# Fitting a minibinder to NADH-quinone oxidoreductase subunit C

How can a small helical protein grip a surface built largely from loops, where oily side chains mingle with charges and exposed backbone? That is the problem posed by this site on bacterial NADH-quinone oxidoreductase subunit C. All structures and outcomes here are computed, not measured.

Target sequence: MTSVEIYEHLRERMPDAVVGYEANSAQPAILIDAEEVFELALLLRDSEKLSFDRLLVISGVDWEGYDEKGKGKHRKIAQYGEDGKPNDPGPEGTGDLGLYWYLHSMKYRHSIALKARIARGRASAPSLATIWPTAAWAEREIFDFYGIEFSGHPDLRRMFLPEDWEGYPLRKDYPMPARYHDVPLEGLPLAVRENQQSQEEGA

Starting binder sequence: GEEERRKMLQVLQAVMAYYLKQGKPIFFGSSEEYDHMSTDQLRVFEEAYQSALDRGKIKDPEEIRKTKESLRIVKEVLRRR

Predicted structure:
């Protein structure tokens, strides 16, 4: 099935879960209600026509400075205190977080992307770890960097950042600290192999 | 995007550098866990583990063993890509 055919099928079967369809993106996406994603995921996996047996990636995003249509900038709103701690959840409607799921069927060799808005103030979504075990890892990474909680996750805790790290550094309004203890963040080398294709293949 | 990737790598590098200076345990993943990481994330871990072993920063024999095993797994995952 094509992405638009999958969208139409899901809209017919679960009309309350499906919000829209983004046909004009570099990667077509089905817009969904995040609170319905667990039931939607069961349908996607278990339907004989769909048979999505693989979750390839879950990605977090911060849409601060963009609206739902992706064309404008929202004004940046400070959501963290001077010490880098979150003050309060941001005002509703000042910019949402987002989740992206990329799914694949080995049986039919078709793929889909799902997108959902996540309210910044109460950033949560159902965990998909009981449906696709690979979700458990990706959900921890997103929790770690974006602060999106995944309800029903078997072991939701920070993945990379230590327990003494304050806040969620991939949120766009997060004031990146100059140092972590005695280690400066600025001036550390980024990965030096960026844009060097021969090194990746030569390994 | 690219800005988020840079921030994440910058943070990971700083955290890894701090824990390696302390000689404390750092993240030791399974092959499956490393398979889910980006290539850039894996290269941060590869460099940190290699540096720690080359400089003799880790003293505990069990942590040395875990670091060597983690480095081996990270290199194997990178080789498959």
């Amino acid at each position: 099935m094509t992405s638009v055919e999958i969208y139409e099928h899901l809209r017919e079967r679960m009309p309350d879960a499906v919000v829209g369809y983004e046909a004009n993106s570099a990667q077509p996406a089905i817009l969904i209600d995040a609170e319905e994603v667990f039931e939607l995921a069961l349908l996607l996996r278990d339907s004989e026509k769909l048979s999505f047996d693989r979750l390839l990636v879950i990605s977090g995003v911060d849409w601060e400075g963009y609206d739902e249509k992706g064309k404008g900038k929202h004004r940046k709103i400070a959501q963290y205190g001077e010490d880098g701690k979150p003050n309060d959840p941001g005002p509703e409607g000042t910019g949402d977080l987002g989740l992206y799921w990329y799914l694949h069927s080995m049986k039919y060799r078709h793929s889909i992307a799902l997108k959902a808005r996540i309210a910044r103030g109460r950033a949560s979504a159902p965990s998909l770890a009981t449906i696709w075990p690979t979700a458990a890892w990706a959900e921890r990474e997103i929790f770690d960097f974006y602060g999106i909680e995944f309800s029903g996750h078997p072991d939701l805790r920070r993945m990379f950042l230590p327990e003494d790290w304050e806040g969620y550094p991939l949120r766009k309004d997060y004031p990146m600290p100059a140092r972590y203890h005695d280690v400066p963040l600025e001036g550390l080398p980024l990965a030096v192999r960026e844009n060097q294709q021969s090194q990746e293949e030569g390994a | 995007g690219e800005e988020e990737r840079r921030k994440m790598l910058q943070v990971l590098q700083a955290v890894m550098a701090y824990y390696l200076k302390q000689g404390k345990p750092i993240f030791f993943g399974s092959s499956e866990e490393y398979d889910h990481m980006s290539t850039d994330q894996l290269r941060v871990f590869e460099e940190a583990y290699q540096s720690a072993l080359d400089r003799g920063k880790i003293k505990d024999p069990e942590e040395i063993r875990k670091t060597k095993e983690s480095l081996r797994i990270v290199k194997e995952v990178l080789r498959r890509r």

Every edit is to the binder, and each mutant is compared with the template, the best design so far.

## Leu12Asn, Ala14Gly, Arg81Lys

Would these edits be expected to raise or lower binding?

Prediction: Lower it sharply, most likely. In the template's first helix, Leu12 rests against target Phe145 and Phe160, and Ala14 against target Leu185; Arg81 has no steady partner. The mutant cannot be placed reliably. Asparagine probably suits the aromatic rings poorly, while glycine removes a methyl group and may loosen the helix.

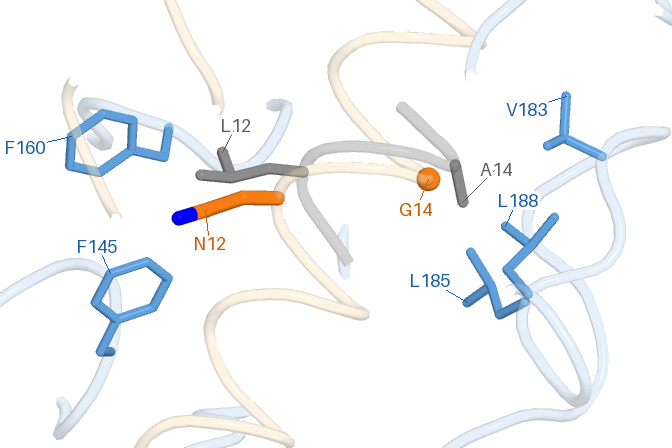
Leu12Asn and Ala14Gly near target Phe145, Phe160 and Leu185, with old side chains gray, new ones orange and target residues blue. Only one of the repeated predictions is pictured each time, with dashes for its possible hydrogen bonds; the discussion ignores those that don't recur across predictions.

## Arg5Glu, Ala14Tyr, Arg81Ala

Do these edits make the association less stable?

Prediction: Yes, the modelled association weakens. Of the original residues, only Ala14 steadily touches the target, at Leu185. No dependable pose emerges. A bulky ring may disturb the helix's seating, though the lost arginines could also matter.

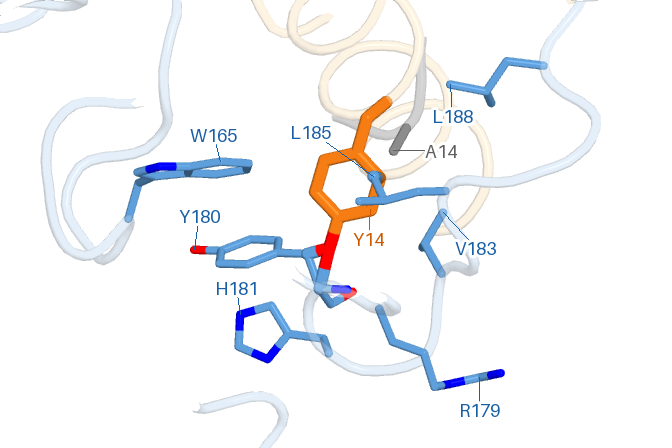
Ala14Tyr near target Val183, Leu185 and Leu188.

## Glu2Ala

Can I order this mutant without worrying about losing binding?

Prediction: Yes, binding is expected to hold steady. Neither side chain engages the target from this terminal loop. Binder Gln10 loses its packing against target Leu185 at no evident cost, and the template stays.

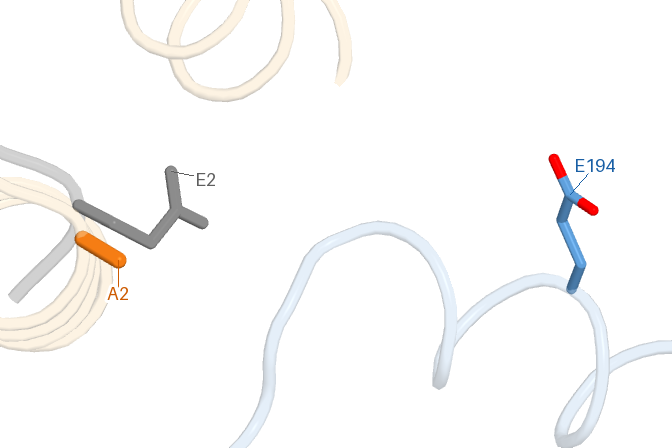
Glu2Ala with target Glu194.

## Met8Leu, Gln10Asp, Thr39Lys

Would the binder bind better or worse after these edits?

Prediction: Worse, apparently. Leu8 keeps methionine's contacts with target Phe145 and Leu170, and position 39 stays unengaged. Gln10 hydrogen-bonds to the backbone of target Leu185, whereas Asp10 only grazes that loop, perhaps for lack of reach. The binder shifts, separating its Val11 from target Pro169 and its Leu12 from target Phe160.

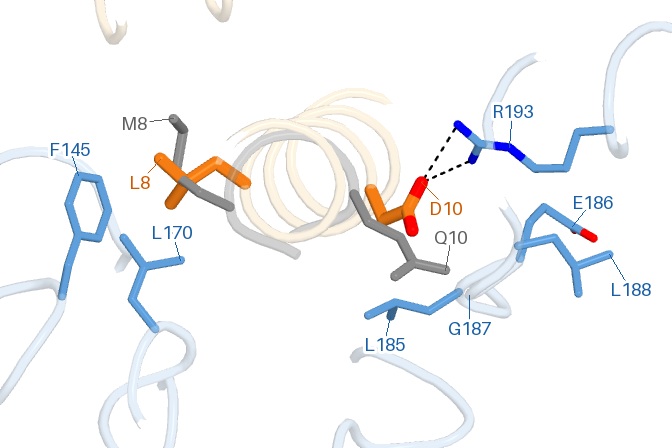
Gln10Asp and Met8Leu near target Phe145, Leu170 and Leu185.

## Glu4Met, Gln13Leu, Tyr18His

Is this mutant a gain, a loss or neutral for binding?

Prediction: A computed loss. Glu4 only skims the target, but Gln13 hydrogen-bonds to the backbone of target Pro189, and Tyr18 lies against target Tyr180, His181 and Val183. The mutant's placement is uncertain. Leucine's side chain cannot hydrogen-bond and histidine offers a smaller ring; either could contribute.

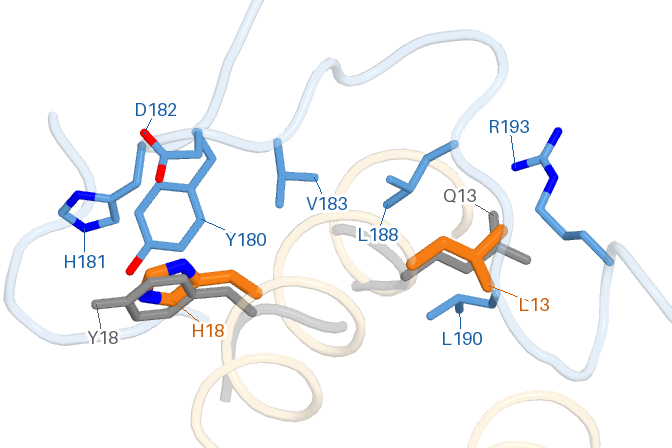
Tyr18His and Gln13Leu near target Tyr180, His181 and Leu190.

## Ser70Asn

Would this edit be expected to raise or lower binding?

Prediction: Raise it greatly, most likely, and the mutant becomes the template. Position 70, in the third helix, has no steady target contact before or after. Binder Phe28 gains packing against target Phe160, suggesting an indirect effect, but the contacts do not explain so large a change.

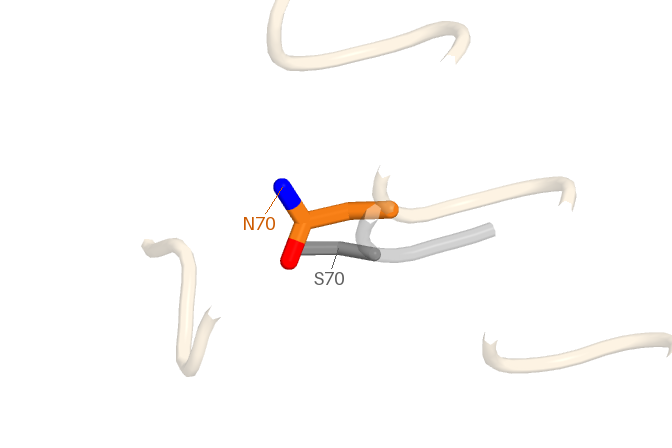
Ser70Asn, with no target residue close enough to draw.

## Val11Asn

Does this edit make the association less stable?

Prediction: Yes, far less stable in the model. Val11 nestles among target Phe145, Leu161, Trp165, Pro169 and Met176, and the mutant finds no convincing pose. This lone edit suggests that the pocket wants a nonpolar occupant: a buried amide would give up water with few replacement hydrogen bonds.

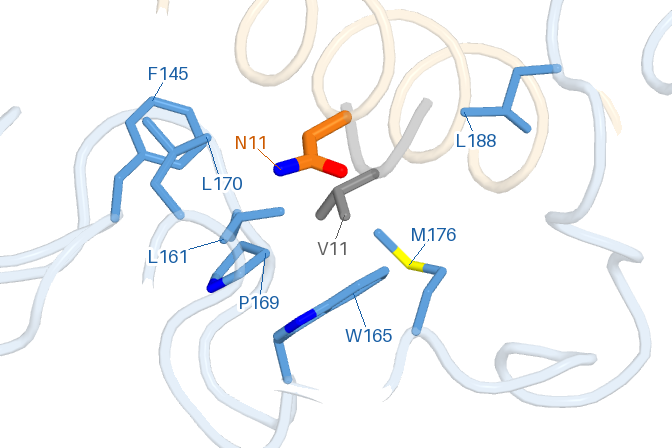
Val11Asn among target Phe145, Leu161, Trp165, Pro169 and Met176.

## Ala14Tyr, Ile26Tyr, His36Val

Can I make these edits without sacrificing binding?

Prediction: No, predicted binding drops steeply. Tyr14 adds a hydrogen bond to the backbone of target Leu185, and Tyr26 to that of target Met159, which Ile26 only brushed. Val36 keeps target Trp137 but loses Thr134. The binder shifts, and its Gln10 lets go of target Leu185. The new bonds apparently cannot repay the disruption.

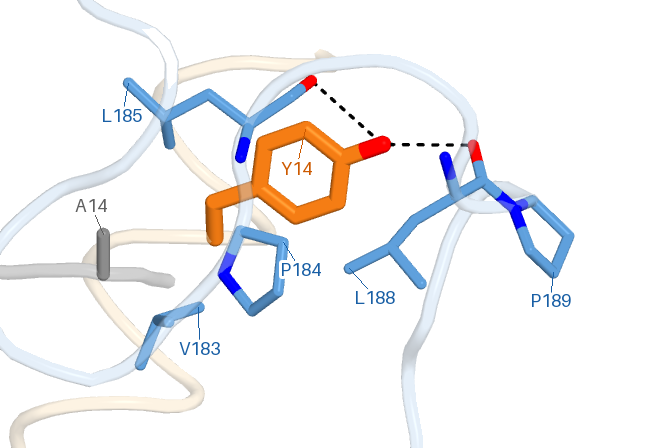
Ala14Tyr beside target Leu185 and Leu188.

## Tyr18Lys, Lys21Asn, Phe45Met

Would this mutant bind better or worse?

Prediction: Much worse, by computation, with no trustworthy pose. The edits remove Tyr18's ring from target Tyr180 and His181, Lys21's salt bridge to target Asp182, and Phe45's ring from target Phe160. Any of these losses could be responsible.

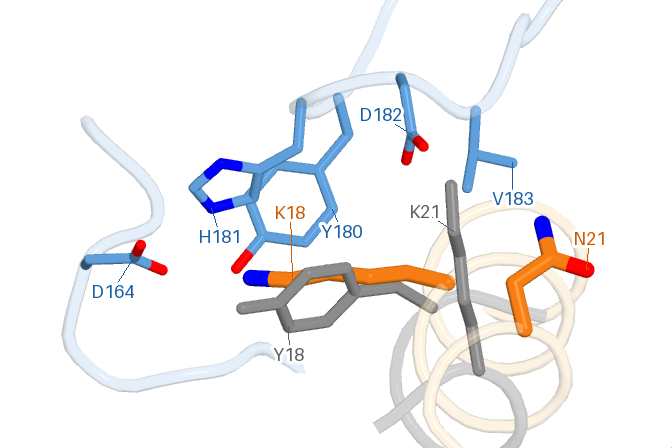
Tyr18Lys and Lys21Asn, laid onto the template's pose, near target Tyr180, His181 and Asp182.

## Gln10Val, Gln13Phe, Tyr18His

Gain, loss or neutral for binding?

Prediction: A large computed loss. Val10 still touches target Leu185 but cannot make glutamine's hydrogen bond. Phe13 trades target Leu190 for Pro189, and His18 trades packing against target Val183 for a hydrogen bond to Asp182. Binder Met8 also leaves target Leu170. Positions 10 and 18 are recurring suspects, though neither is tested alone.

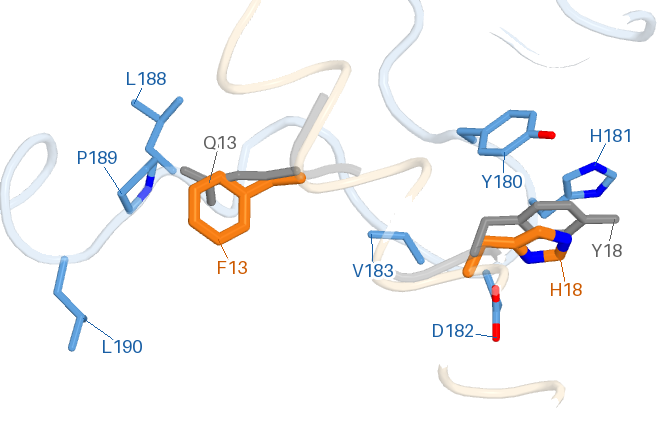
Tyr18His and Gln13Phe near target Tyr180, Asp182 and Pro189.

## Tyr19Trp, Lys21Gln, Glu33Gln

Would these edits be expected to raise or lower binding?

Prediction: Lower it, most likely. Trp19 retains the contact with target Pro162, and Gln33 that with target Trp137. Neutral Gln21 forfeits the salt bridge to target Asp182, a plausible cause, although binder Gln13 also slips off target Leu190.

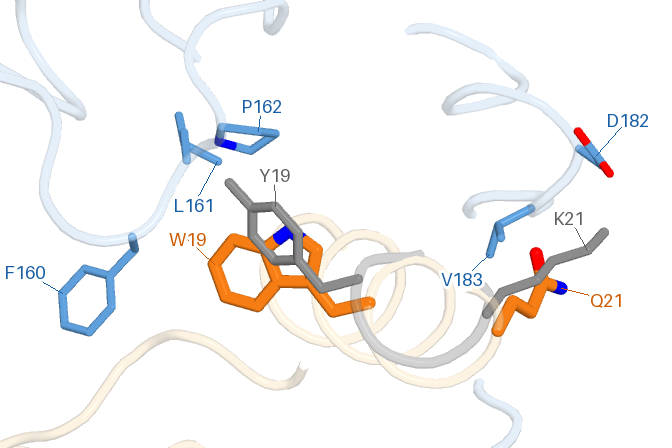
Tyr19Trp and Lys21Gln near target Pro162 and Asp182.

## Glu4Arg, Lys7Glu, Ile26Leu

Do these edits destabilize the association?

Prediction: Yes, modelled stability falls sharply. Where Glu4 hardly touched, Arg4 hydrogen-bonds to the backbone of target Asp62 but nears the like charge of target Lys172. Glu7 loses lysine's packing against target Met176, while Leu26 gains target Phe160. The binder moves, pulling its Gln10 from target Leu185 and its Val15 from target Trp165, which may be the main cost.

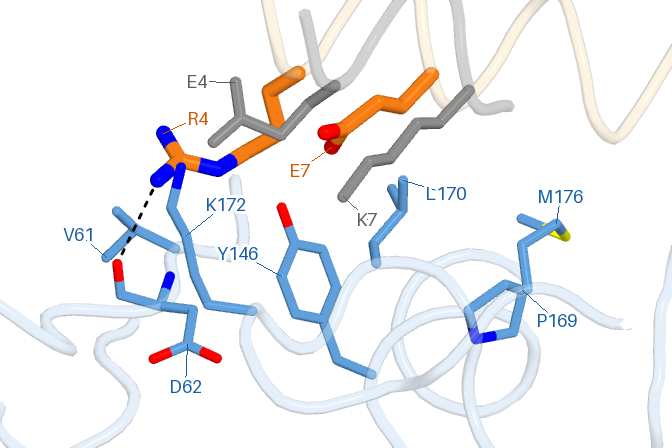
Glu4Arg and Lys7Glu near target Asp62, Lys172 and Met176.

## Leu12Arg, Glu33Asp, Met37Asn

Can I order this mutant and expect to keep binding?

Prediction: No, a steep drop is expected. Template residues Leu12 and Met37 cover target Phe160, while Glu33 and Met37 meet target Trp137. The mutant has no reliable placement, plausibly because charged and shorter polar side chains cover these rings poorly.

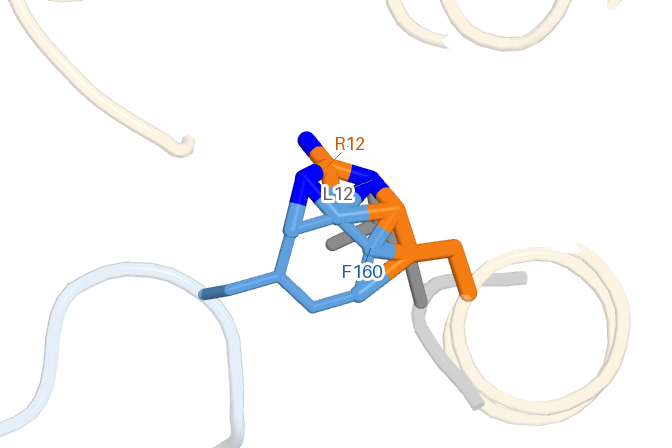
Leu12Arg beside target Phe160.

## Gln13Lys, Val15Ile, Glu47Asn

Would binding be better or worse after these edits?

Prediction: Worse, the model suggests. Lys13 exchanges target Leu190 for Pro189. Ile15 keeps target Pro162 but swaps Trp165 for Leu161, and Asn47 loses glutamate's contact with target Ala191. Even one added carbon may alter the fit, but the three effects cannot be separated.

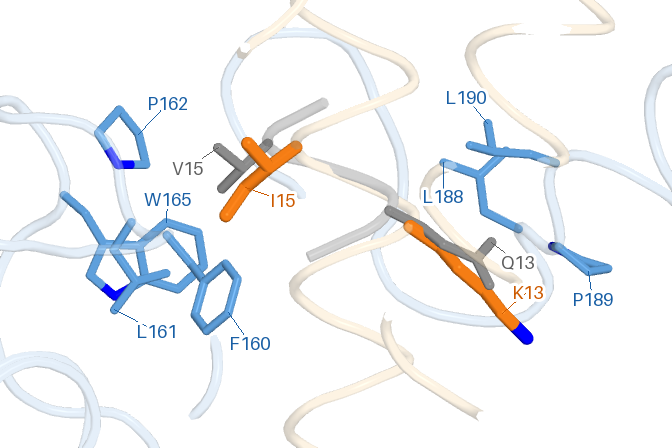
Val15Ile and Gln13Lys near target Pro162, Trp165 and Pro189.

## Met8Gln, Pro25Met, Gln41Met

Is this mutant a gain, a loss or neutral for binding?

Prediction: A computed gain, and the new template. Met41, in the second helix, gives up glutamine's hydrogen bond to target Glu141 and settles against target Phe160. In the shifted pose, Gln8 bonds to that glutamate while retaining contact with target Phe145 and Leu170. Position 25 remains unengaged. This exchange of roles may bury more nonpolar surface while keeping the glutamate partnered.

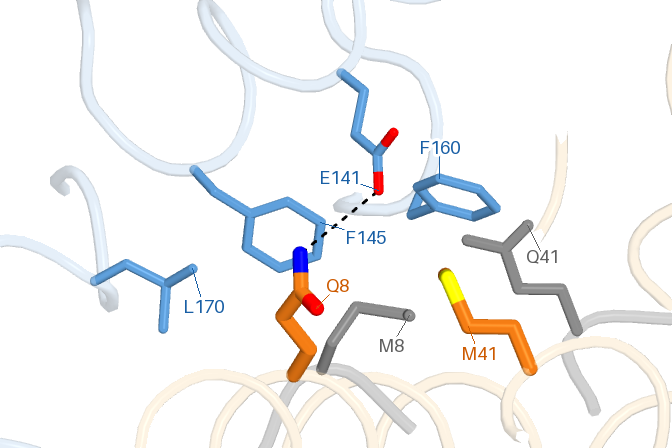
Met8Gln and Gln41Met near target Glu141, Phe145, Phe160 and Leu170.

## Glu4Lys, Ala17Glu, Ile26Lys

Would these edits be expected to raise or lower binding?

Prediction: Raise it, most likely, and the edits are kept. Position 4 still lies against target Leu170, position 17 moves from target Leu188 to Val183, and Lys26 gives up a faint touch on target Phe160. As the pose shifts, binder Leu9 meets target Leu190 and binder Gln13 hydrogen-bonds to that residue's backbone, while binder Tyr18, Phe28 and Met37 shed some packing. The reseating may explain the gain, but no single edit can claim it.

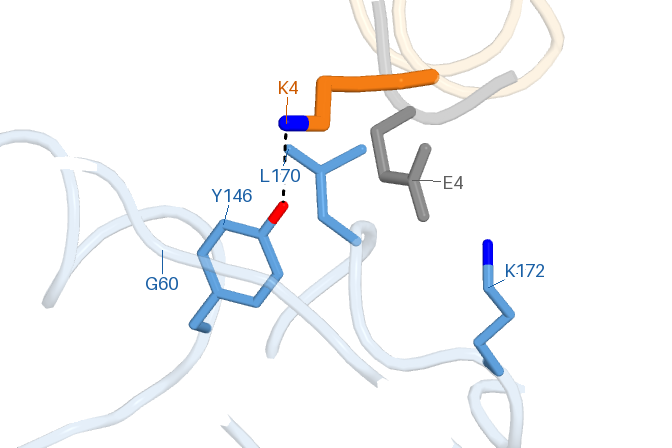
Glu4Lys near target Tyr146, Leu170 and Lys172.

## What this target wants

The best design carries Glu4Lys, Met8Gln, Ala17Glu, Pro25Met, Ile26Lys, Gln41Met and Ser70Asn. Its interface is confidently modelled, and it is predicted to bind far better than the starting design.

Final binder sequence: GEEKRRKQLQVLQAVMEYYLKQGKMKFFGSSEEYDHMSTDMLRVFEEAYQSALDRGKIKDPEEIRKTKENLRIVKEVLRRR

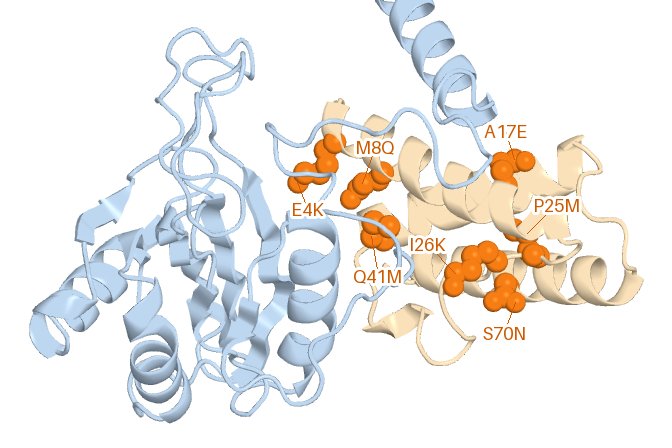
The final complex, with the target pale blue, the binder pale orange and side chains that differ from the start as orange spheres.

The predictions favor a nonpolar face on the binder's first helix: Val11 in the pocket around target Trp165, Leu12 against target Phe160, small Ala14 beside target Leu185, and Val15 against target Pro162. Of these, only Val11 is tested alone. Binder Phe28, Met37, Met41 and Phe45 also gather around target Phe160.

Around that core, they favor Gln10 and Gln13 reaching the target's backbone, aromatic Tyr18 against target Tyr180, and positive Lys21 opposite target Asp182. Away from the interface they favor binder Asn70, for unclear reasons.

They disfavor polar replacements at binder positions 11 and 12, glycine or tyrosine at 14, and combinations that add contacts while dislodging Gln10 from the target's backbone.